Q: The target is [Ribosomal protein bS18]-alanine N-acetyltransferase from Enterococcaceae.

Target sequence: MFKESDIRFESAKVTDIYLLQETLKKVYGKSPWSYTIFWSEIIRKNVSVYLKTYYEESYIGFIGLRINGTDAHITSVAVLPRFQNLGAGWWMLKEAERVARSQELLTMSLEVKVSNKGAIHLYKKFGFYINGIKKAYYKENKEDAIDMTYVLEED

Starting minibinder: ENYEVITEEVEVTQEDIDVFLKVLQLDIEEGSVLEYEELDNPDEDSEYEVLRQFKVIFDYPSSDGSQIYKVELTGFYKKDGKIFIKIEIFKPQ

The predicted pose of the binder on its target:
């Protein structure tokens, strides 16, 4: 299992768009975003945070979030298949939490496919609770999404 | 019929623009971009000296994913040599 000291984060640049797109394709089979959408997310640095994640010299995935008012909405948590189930997702969520707290945000939120039991388990273990269900949320297969929230309490 | 228009301006580098034009071509080839056009008329504002303008229109998912907005990106160069992207997000009311 990865320890906190094993994982490093680096802000994504526009030159990383291909890497991020390929990551989503490898993790989810497809990407919901065009290259132009990724580009627009990365340049909006006051409301978007995209972090490449590394184990030593190896890129292992990325986490993305968009800031809406006092909420940090997680848009992506993607770990490349060969690095999955080693605890990277936990540390990526911890880094997102650190960023959200540094900006005095009140919550973190996300949607996850009802079929993605592994991700749901991770989010519940991290402290997210189920807010509700969004019916037929995903366009491709009309799958429902679980809407989850994590309240950022003061230390 | 009615739209709330959210407008942002973001300063970008020439490298950002160079990457944008490259990936825009990929998205056009894949059919992900709704419209792309060069703008014929520079801004009349004396602060702007426009060397290049363009507009790109594409679908953009809302942050909570409940809606898909139309977004227009307009790129322009200001008199001091800085480059900006104007982002207009059209949210249905």
């Amino acid at each position: 299992m990865f320890k906190e000291s094993d994982i490093r984060f680096e802000s994504a640049k526009v030159t990383d768009i291909y890497l991020l797109q390929e990551t989503l394709k490898k993790v989810y089979g497809k990407s919901p975003w065009s290259y132009t959408i990724f580009w627009s997310e990365i340049i909006r640095k006051n409301v978007s945070v995209y972090l490449k994640t590394y184990y030593e010299e190896s890129y292992i995935g990325f986490i993305g979030l968009r800031i809406n008012g006092t909420d940090a909405h997680i848009t992506s948590v993607a770990v490349l298949p060969r690095f999955q189930n080693l605890g990277a997702g936990w540390w990526m969520l911890k880094e997102a939490e650190r960023v959200a707290r540094s900006q005095e945000l009140l919550t973190m939120s996300l949607e996850v496919k009802v079929s993605n039991k592994g991700a749901i388990h991770l989010y519940k273990k991290f402290g997210f609770y189920i807010n509700g269900i969004k019916k037929a949320y995903y366009k491709e297969n009309k799958e429902d999404a679980i809407d989850m929230t994590y309240v950022l309490e003061e230390d | 019929e009615n739209y709330e228009v959210i407008t942002e301006e973001v300063e970008v580098t020439q490298e950002d623009i160079d990457v944008f034009l490259k990936v825009l071509q990929l998205d056009i080839e894949e059919g992900s971009v709704l419209e792309y056009e060069e703008l014929d008329n520079p801004d009349e504002d004396s602060e702007y000296e426009v060397l290049r303008q363009f507009k790109v229109i594409f679908d953009y998912p809302s942050s909570d994913g409940s809606q898909i907005y139309k977004v227009e990106l307009t790129g322009f160069y200001k008199k001091d040599g800085k480059i900006f992207i104007k982002i207009e997000i059209f949210k249905p009311q």

A: All structures and binding changes here are computed predictions, not measurements.

Q: Binder V23 touches target Y35, while S63 meets target R66, N68 and H73. How does V23I/S63D affect complex formation?

A: It is predicted to be favoured, making this candidate the incumbent. I23 also reaches target Y18 and T36, and D63 adds a salt bridge to target R66. Fuller packing, charge pairing or both may help.

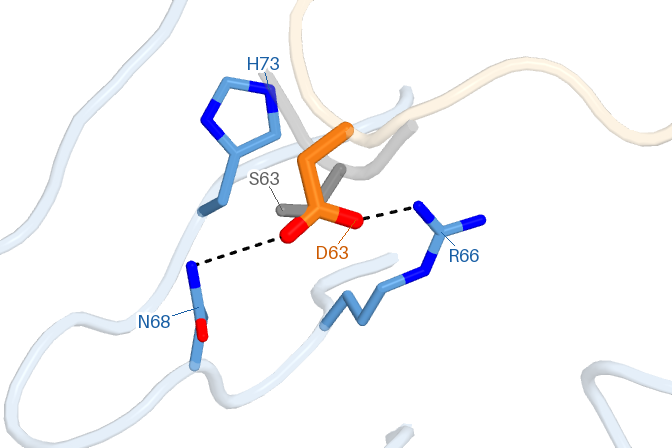
S63D beside target R66, N68 and H73, with the old side chain gray, the new orange and target residues blue. Dashes in these pictures mark polar contacts in a single prediction; the text goes by what most predictions agree on, which may be fewer bonds.

Q: Binder E15 touches target T15, I23 meets target Y18, Y35 and T36, and Y60 hydrogen-bonds to target E41, R44 and R66. Is E15L/I23R/Y60Q an upgrade?

A: No, a large predicted downgrade. L15 preserves its contact, but R23 retains only target Y35, and Q60 bonds only to target E41. Reduced packing and hydrogen bonding probably both matter.

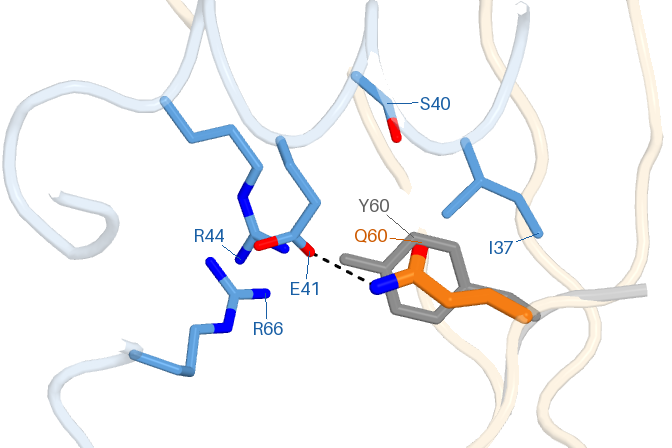
Y60Q with target I37, E41, R44 and R66.

Q: Binder V12 rests against target W39 and I43, and I87 against target R44. V12A/I87E: good idea or bad?

A: Bad; predicted binding drops. E87 gains a salt bridge to target R44 and a hydrogen bond to S40, but A12 only grazes target I43. Lost hydrophobic contact may outweigh the polar gains.

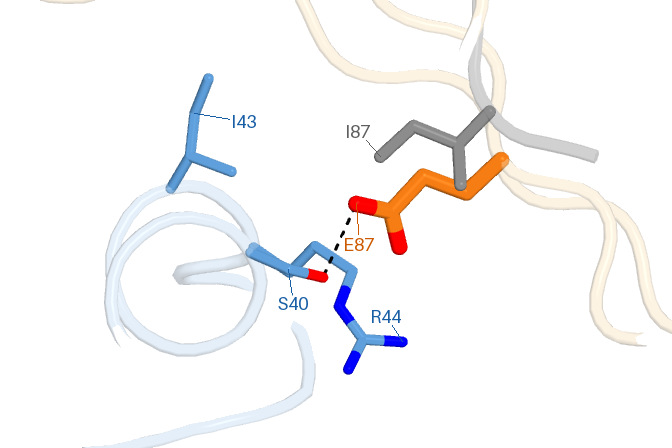
I87E with target S40, I43 and R44.

Q: Binder E8 pairs with target R44, while D27 touches target S34 and hydrogen-bonds to Y35 and T36. Does E8D/D27H make the binder stick better?

A: No, modelled binding worsens. D8 and H27 preserve those bonds, though H27 leaves target S34. Histidine may suit the start of this target helix less well than a carboxylate.

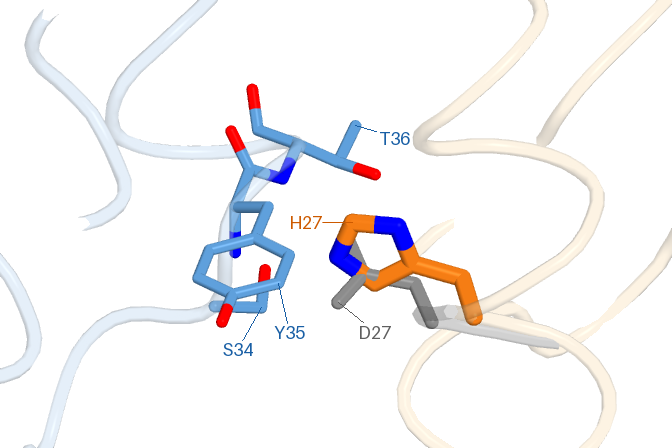
D27H with target S34, Y35 and T36.

Q: E8D/I23R alters that same salt bridge and the isoleucine against target Y18, Y35 and T36. Stronger or weaker?

A: Much weaker, by prediction. D8 still pairs with target R44, but R23 again keeps only target Y35. A long, charged side chain probably fits this aromatic patch poorly.

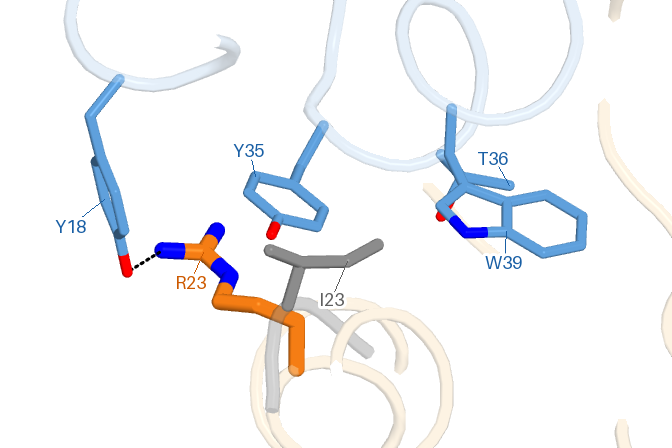
I23R with target Y18, Y35, T36 and W39.

Q: Binder D27 hydrogen-bonds to target Y35 and T36, and Y60 to target E41, R44 and R66. Does D27A/Y60F give better affinity than the incumbent?

A: No, far poorer predicted affinity. A27 scarcely reaches target T36, and F60 keeps only target I37. Removing both the carboxylate and the hydroxyl erases those bonds, the likely cause.

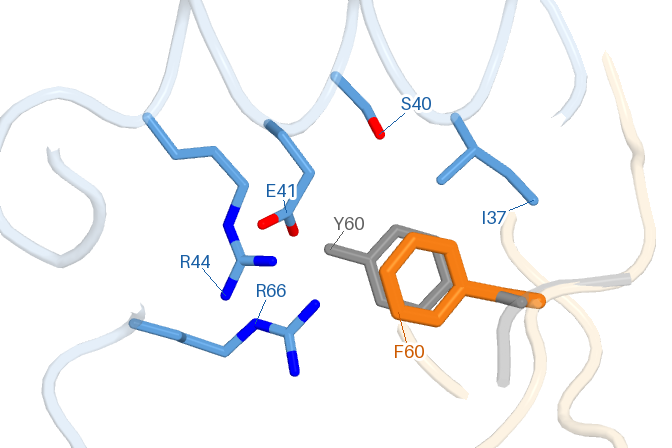
Y60F with target I37, E41, R44 and R66.

Q: Binder D16 contacts target V14 and W39, and D63 pairs with target R66. What does D16Y/D63E do to complex formation?

A: It is predicted to be strongly disfavoured. Y16 adds target I43, but E63 loses the salt bridge, and binder V10 and V12 lose contacts. The larger side chains may disturb the fit.

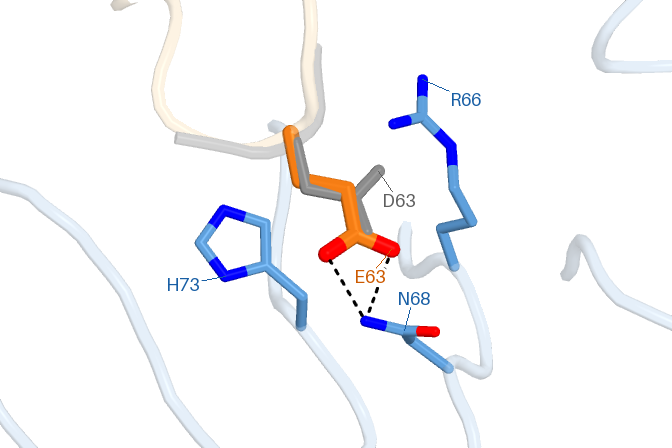
D63E with target R66, N68 and H73.

Q: Is E8Q/D16L an upgrade, replacing the binder acids beside target R44 and V14?

A: No, a large computed downgrade. Q8 holds target R44 by a hydrogen bond instead of a salt bridge, and L16 adds target I43. Losing either negative charge could be responsible.

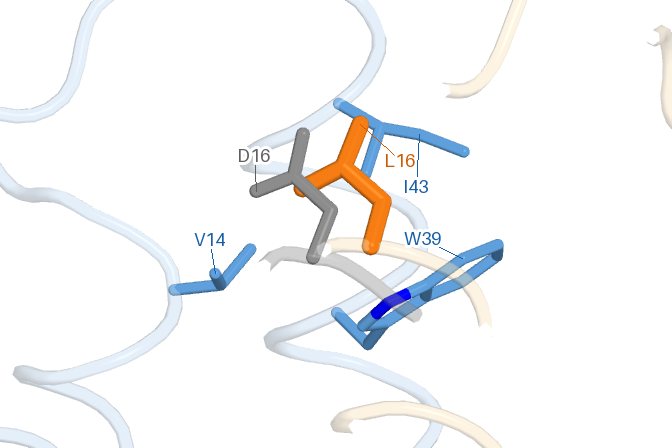
D16L with target V14, W39 and I43.

Q: Binder V10 touches target I43 and R44, P61 grazes target W33, and D64 pairs with target K134. Is V10Y/P61R/D64I a good idea?

A: Neither good nor bad; predicted binding holds steady, and the incumbent stays. Y10 adds target N46, perhaps offsetting I64's missing salt bridge and R61's approach to the like-charged target K139.

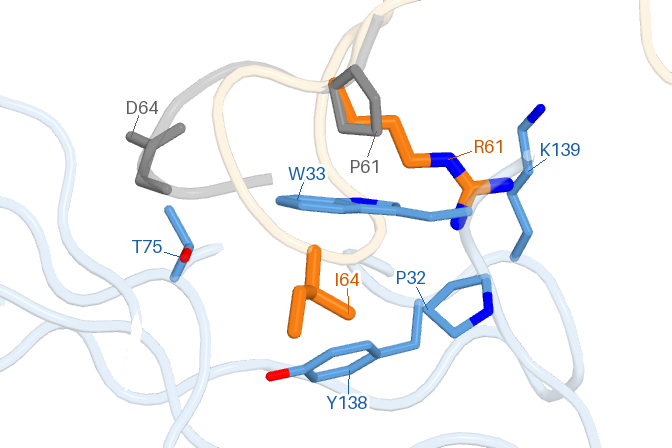
D64I and P61R with target P32, T75, Y138 and K139, the old binder overlaid on the new pose.

Q: Binder I23 and D27 both contact target Y35 and T36, while D64 meets target K134 and Y137. Does I23E/D27L/D64E improve binding?

A: No, it is predicted to be far worse. The pose shifts, and although E23 hydrogen-bonds to target Y18, L27 and E64 lose their predecessors' polar bonds, plausibly loosening the interface.

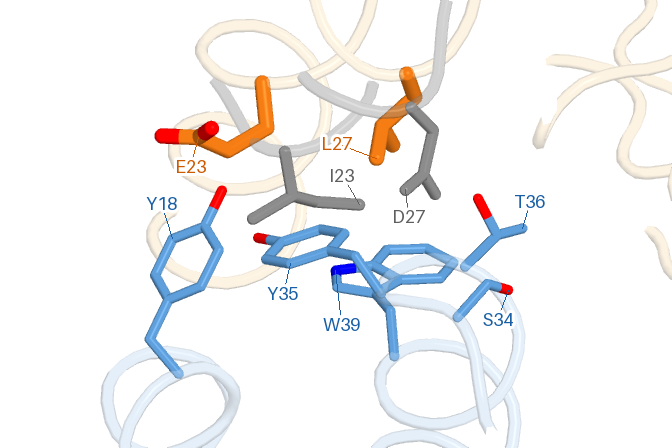
D27L and I23E with target Y18, S34, Y35 and T36.

Q: Binder V12 sits against target W39 and I43; K22 and S62 skim target Y18 and R66, respectively. Is V12Q/K22M/S62D stronger or weaker?

A: Much weaker in the model. Q12 loses target I43, and M22 has no lasting contact. D62's backbone bonds to target R66, but binder D63 loses its salt bridge. Polarity at hydrophobic position 12 may contribute.

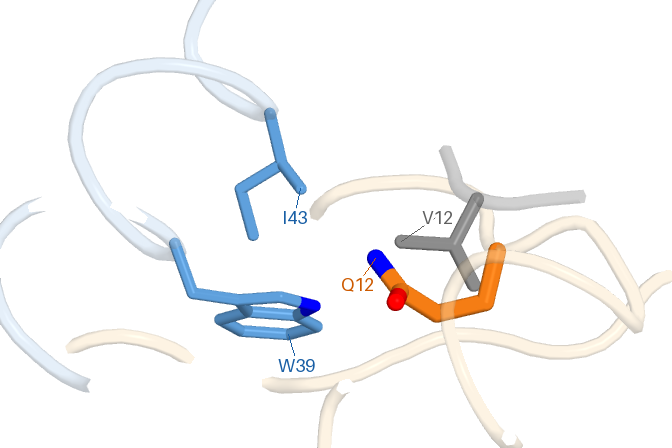
V12Q with target W39 and I43.

Q: Binder E15 touches target T15, and F20 touches target W39. Does E15D/F20I beat the incumbent's affinity?

A: No, expected affinity is poorer. I20 keeps target W39 and adds T36, while D15 loses steady contact. Shorter reach or the missing aromatic ring could explain it.

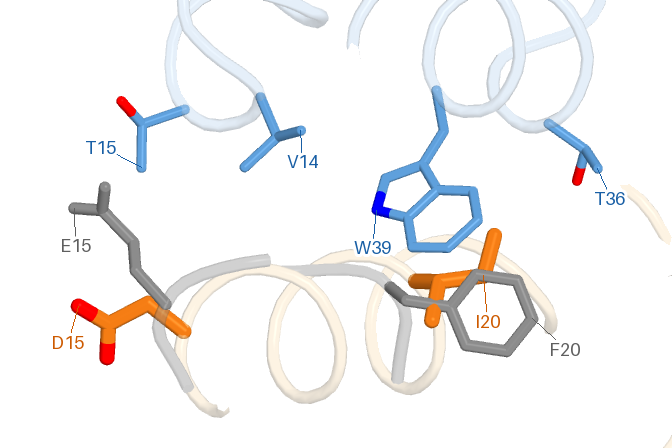
F20I and E15D with target V14, T15, T36 and W39.

Q: With binder E15 on target T15 and F76 brushing target W39, how does E15A/F76M affect complex formation?

A: It is predicted to be disfavoured. Neither replacement maintains a target contact, suggesting that at least one of these modest interactions matters.

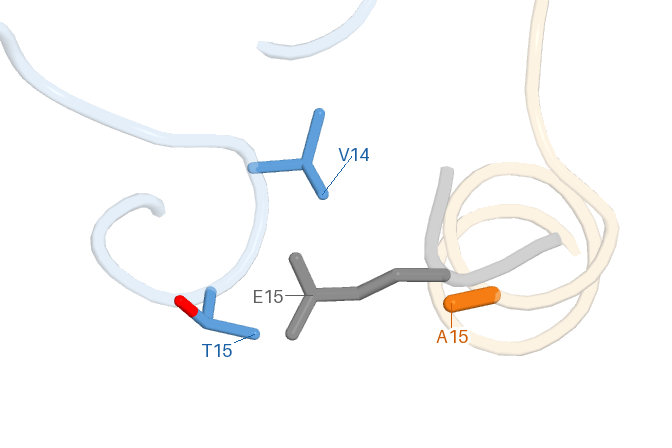
E15A with target V14 and T15.

Q: Binder K22, E30 and I89 lightly contact target Y18, Y35 and R44, respectively. Is K22Y/E30M/I89L an upgrade?

A: More of a predicted sidegrade, so it is not kept. M30 settles against target Y35, Y22 finds no steady partner, and L89 remains marginal. These positions seem peripheral.

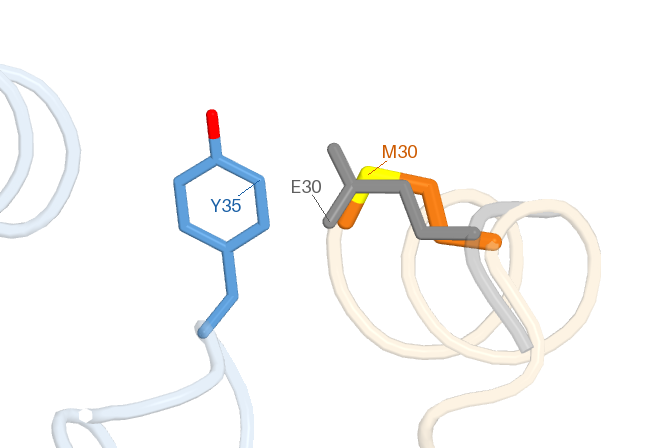
E30M with target Y35.

Q: Binder L26 lies against target Y18 and Y35, while L24 and S62 graze target T36 and R66, respectively. L24V/L26E/S62E: good idea or bad?

A: Good; predicted affinity rises, and this candidate becomes the incumbent. E26 keeps both tyrosines and hydrogen-bonds to target Y18, while V24 and E62 make little contact. The new bond may help, as may a rearranged binder loop that sets P61 against target P32 and W33.

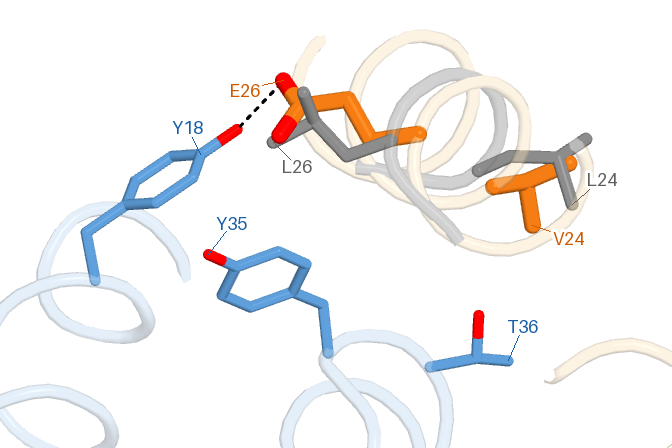
L26E and L24V with target Y18, Y35 and T36.

Q: Binder D63 now meets target Y137, Y138 and K139; I23 and D27 still contact target Y35 and T36. Does I23V/D27P/D63L stick better?

A: No, computed binding worsens. V23 trades target T36 for I17, L63 meets target T75 and Y137, and P27 disengages. Proline cannot supply aspartate's hydrogen bonds and may distort the binder helix.

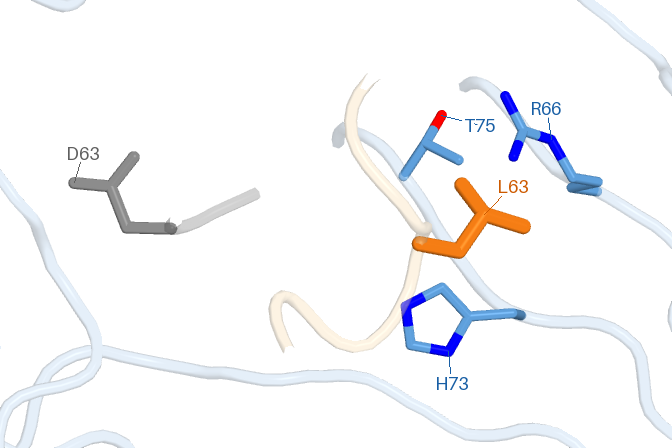
D63L with target R66, H73 and T75, the old binder overlaid on the new pose.

Q: Binder D16 contacts target V14 and W39, and I23 spans target Y18, Y35 and T36. Is D16E/I23V stronger or weaker?

A: Neither; predicted binding is comparable, and the incumbent stays. E16 adds target I43 and a salt bridge to target K45, possibly balancing V23's loss of target T36.

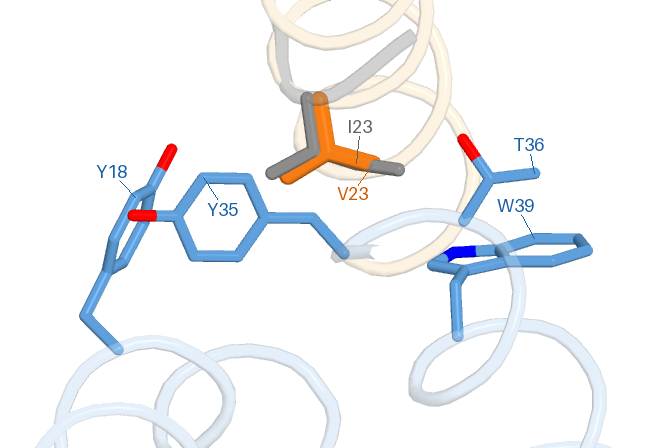
I23V with target Y18, Y35, T36 and W39.

Q: Binder S32 skims target S34, D63 meets target Y137 through K139, and I87 touches target R44. Does S32D/D63S/I87Y offer better affinity?

A: No, about equal predicted affinity, so the incumbent stands. D32 rests against target S34, S63 moves to target R66, N68 and H73, and Y87 adds target S40 and I43. Gains and losses may cancel.

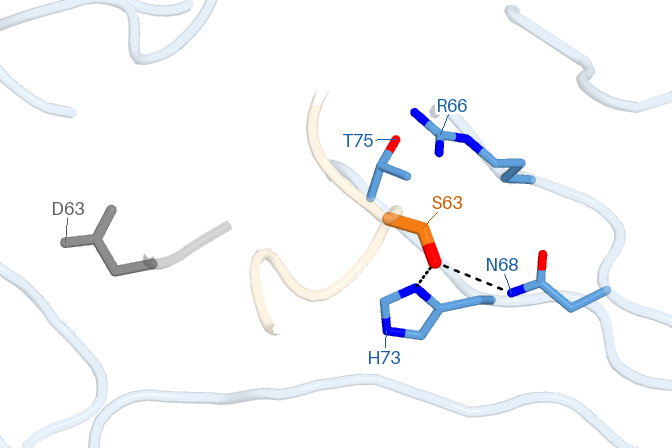
D63S with target R66, N68, H73 and T75, the old binder overlaid on the new pose.

Q: Which design comes out best?

A: The one carrying V23I/L24V/L26E/S62E/S63D, predicted to bind far better than the start, with a confidently modelled interface.

Its sequence: ENYEVITEEVEVTQEDIDVFLKIVQEDIEEGSVLEYEELDNPDEDSEYEVLRQFKVIFDYPEDDGSQIYKVELTGFYKKDGKIFIKIEIFKPQ

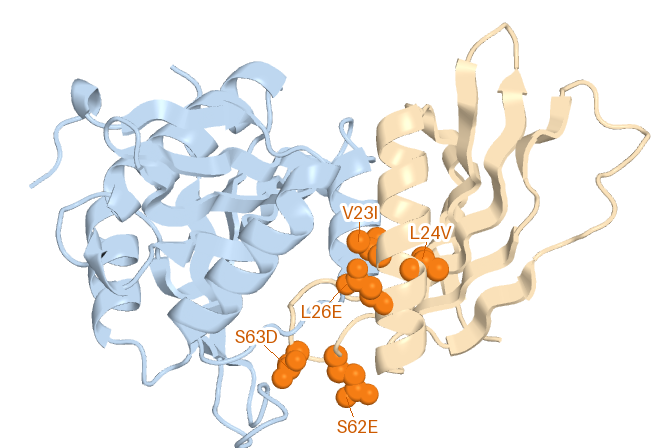
The final complex, with the target pale blue, the binder pale orange and substituted side chains as orange spheres.

Q: What does this target want from a binder?

A: Every candidate combines substitutions, so individual preferences are inferred. The predictions favour hydrophobic binder residues, including V10, V12, F20 and I85, over target W39 and I43. Against target Y18 and Y35, they favour isoleucine or valine at binder position 23 and accommodate E26, which both packs and hydrogen-bonds.

They also favour keeping the binder's polar anchors: D27 at the backbone of target Y35 and T36, Y60 at target E41, E8 opposite target R44, E15 at target T15, and an acid at position 16. Binder position 63 accepts aspartate or serine, with shifting partners.

Avoid charge at binder position 23, smaller or polar residues at 12, and replacing D27 or Y60. Candidates with those substitutions all lose predicted affinity, even when they gain contacts elsewhere.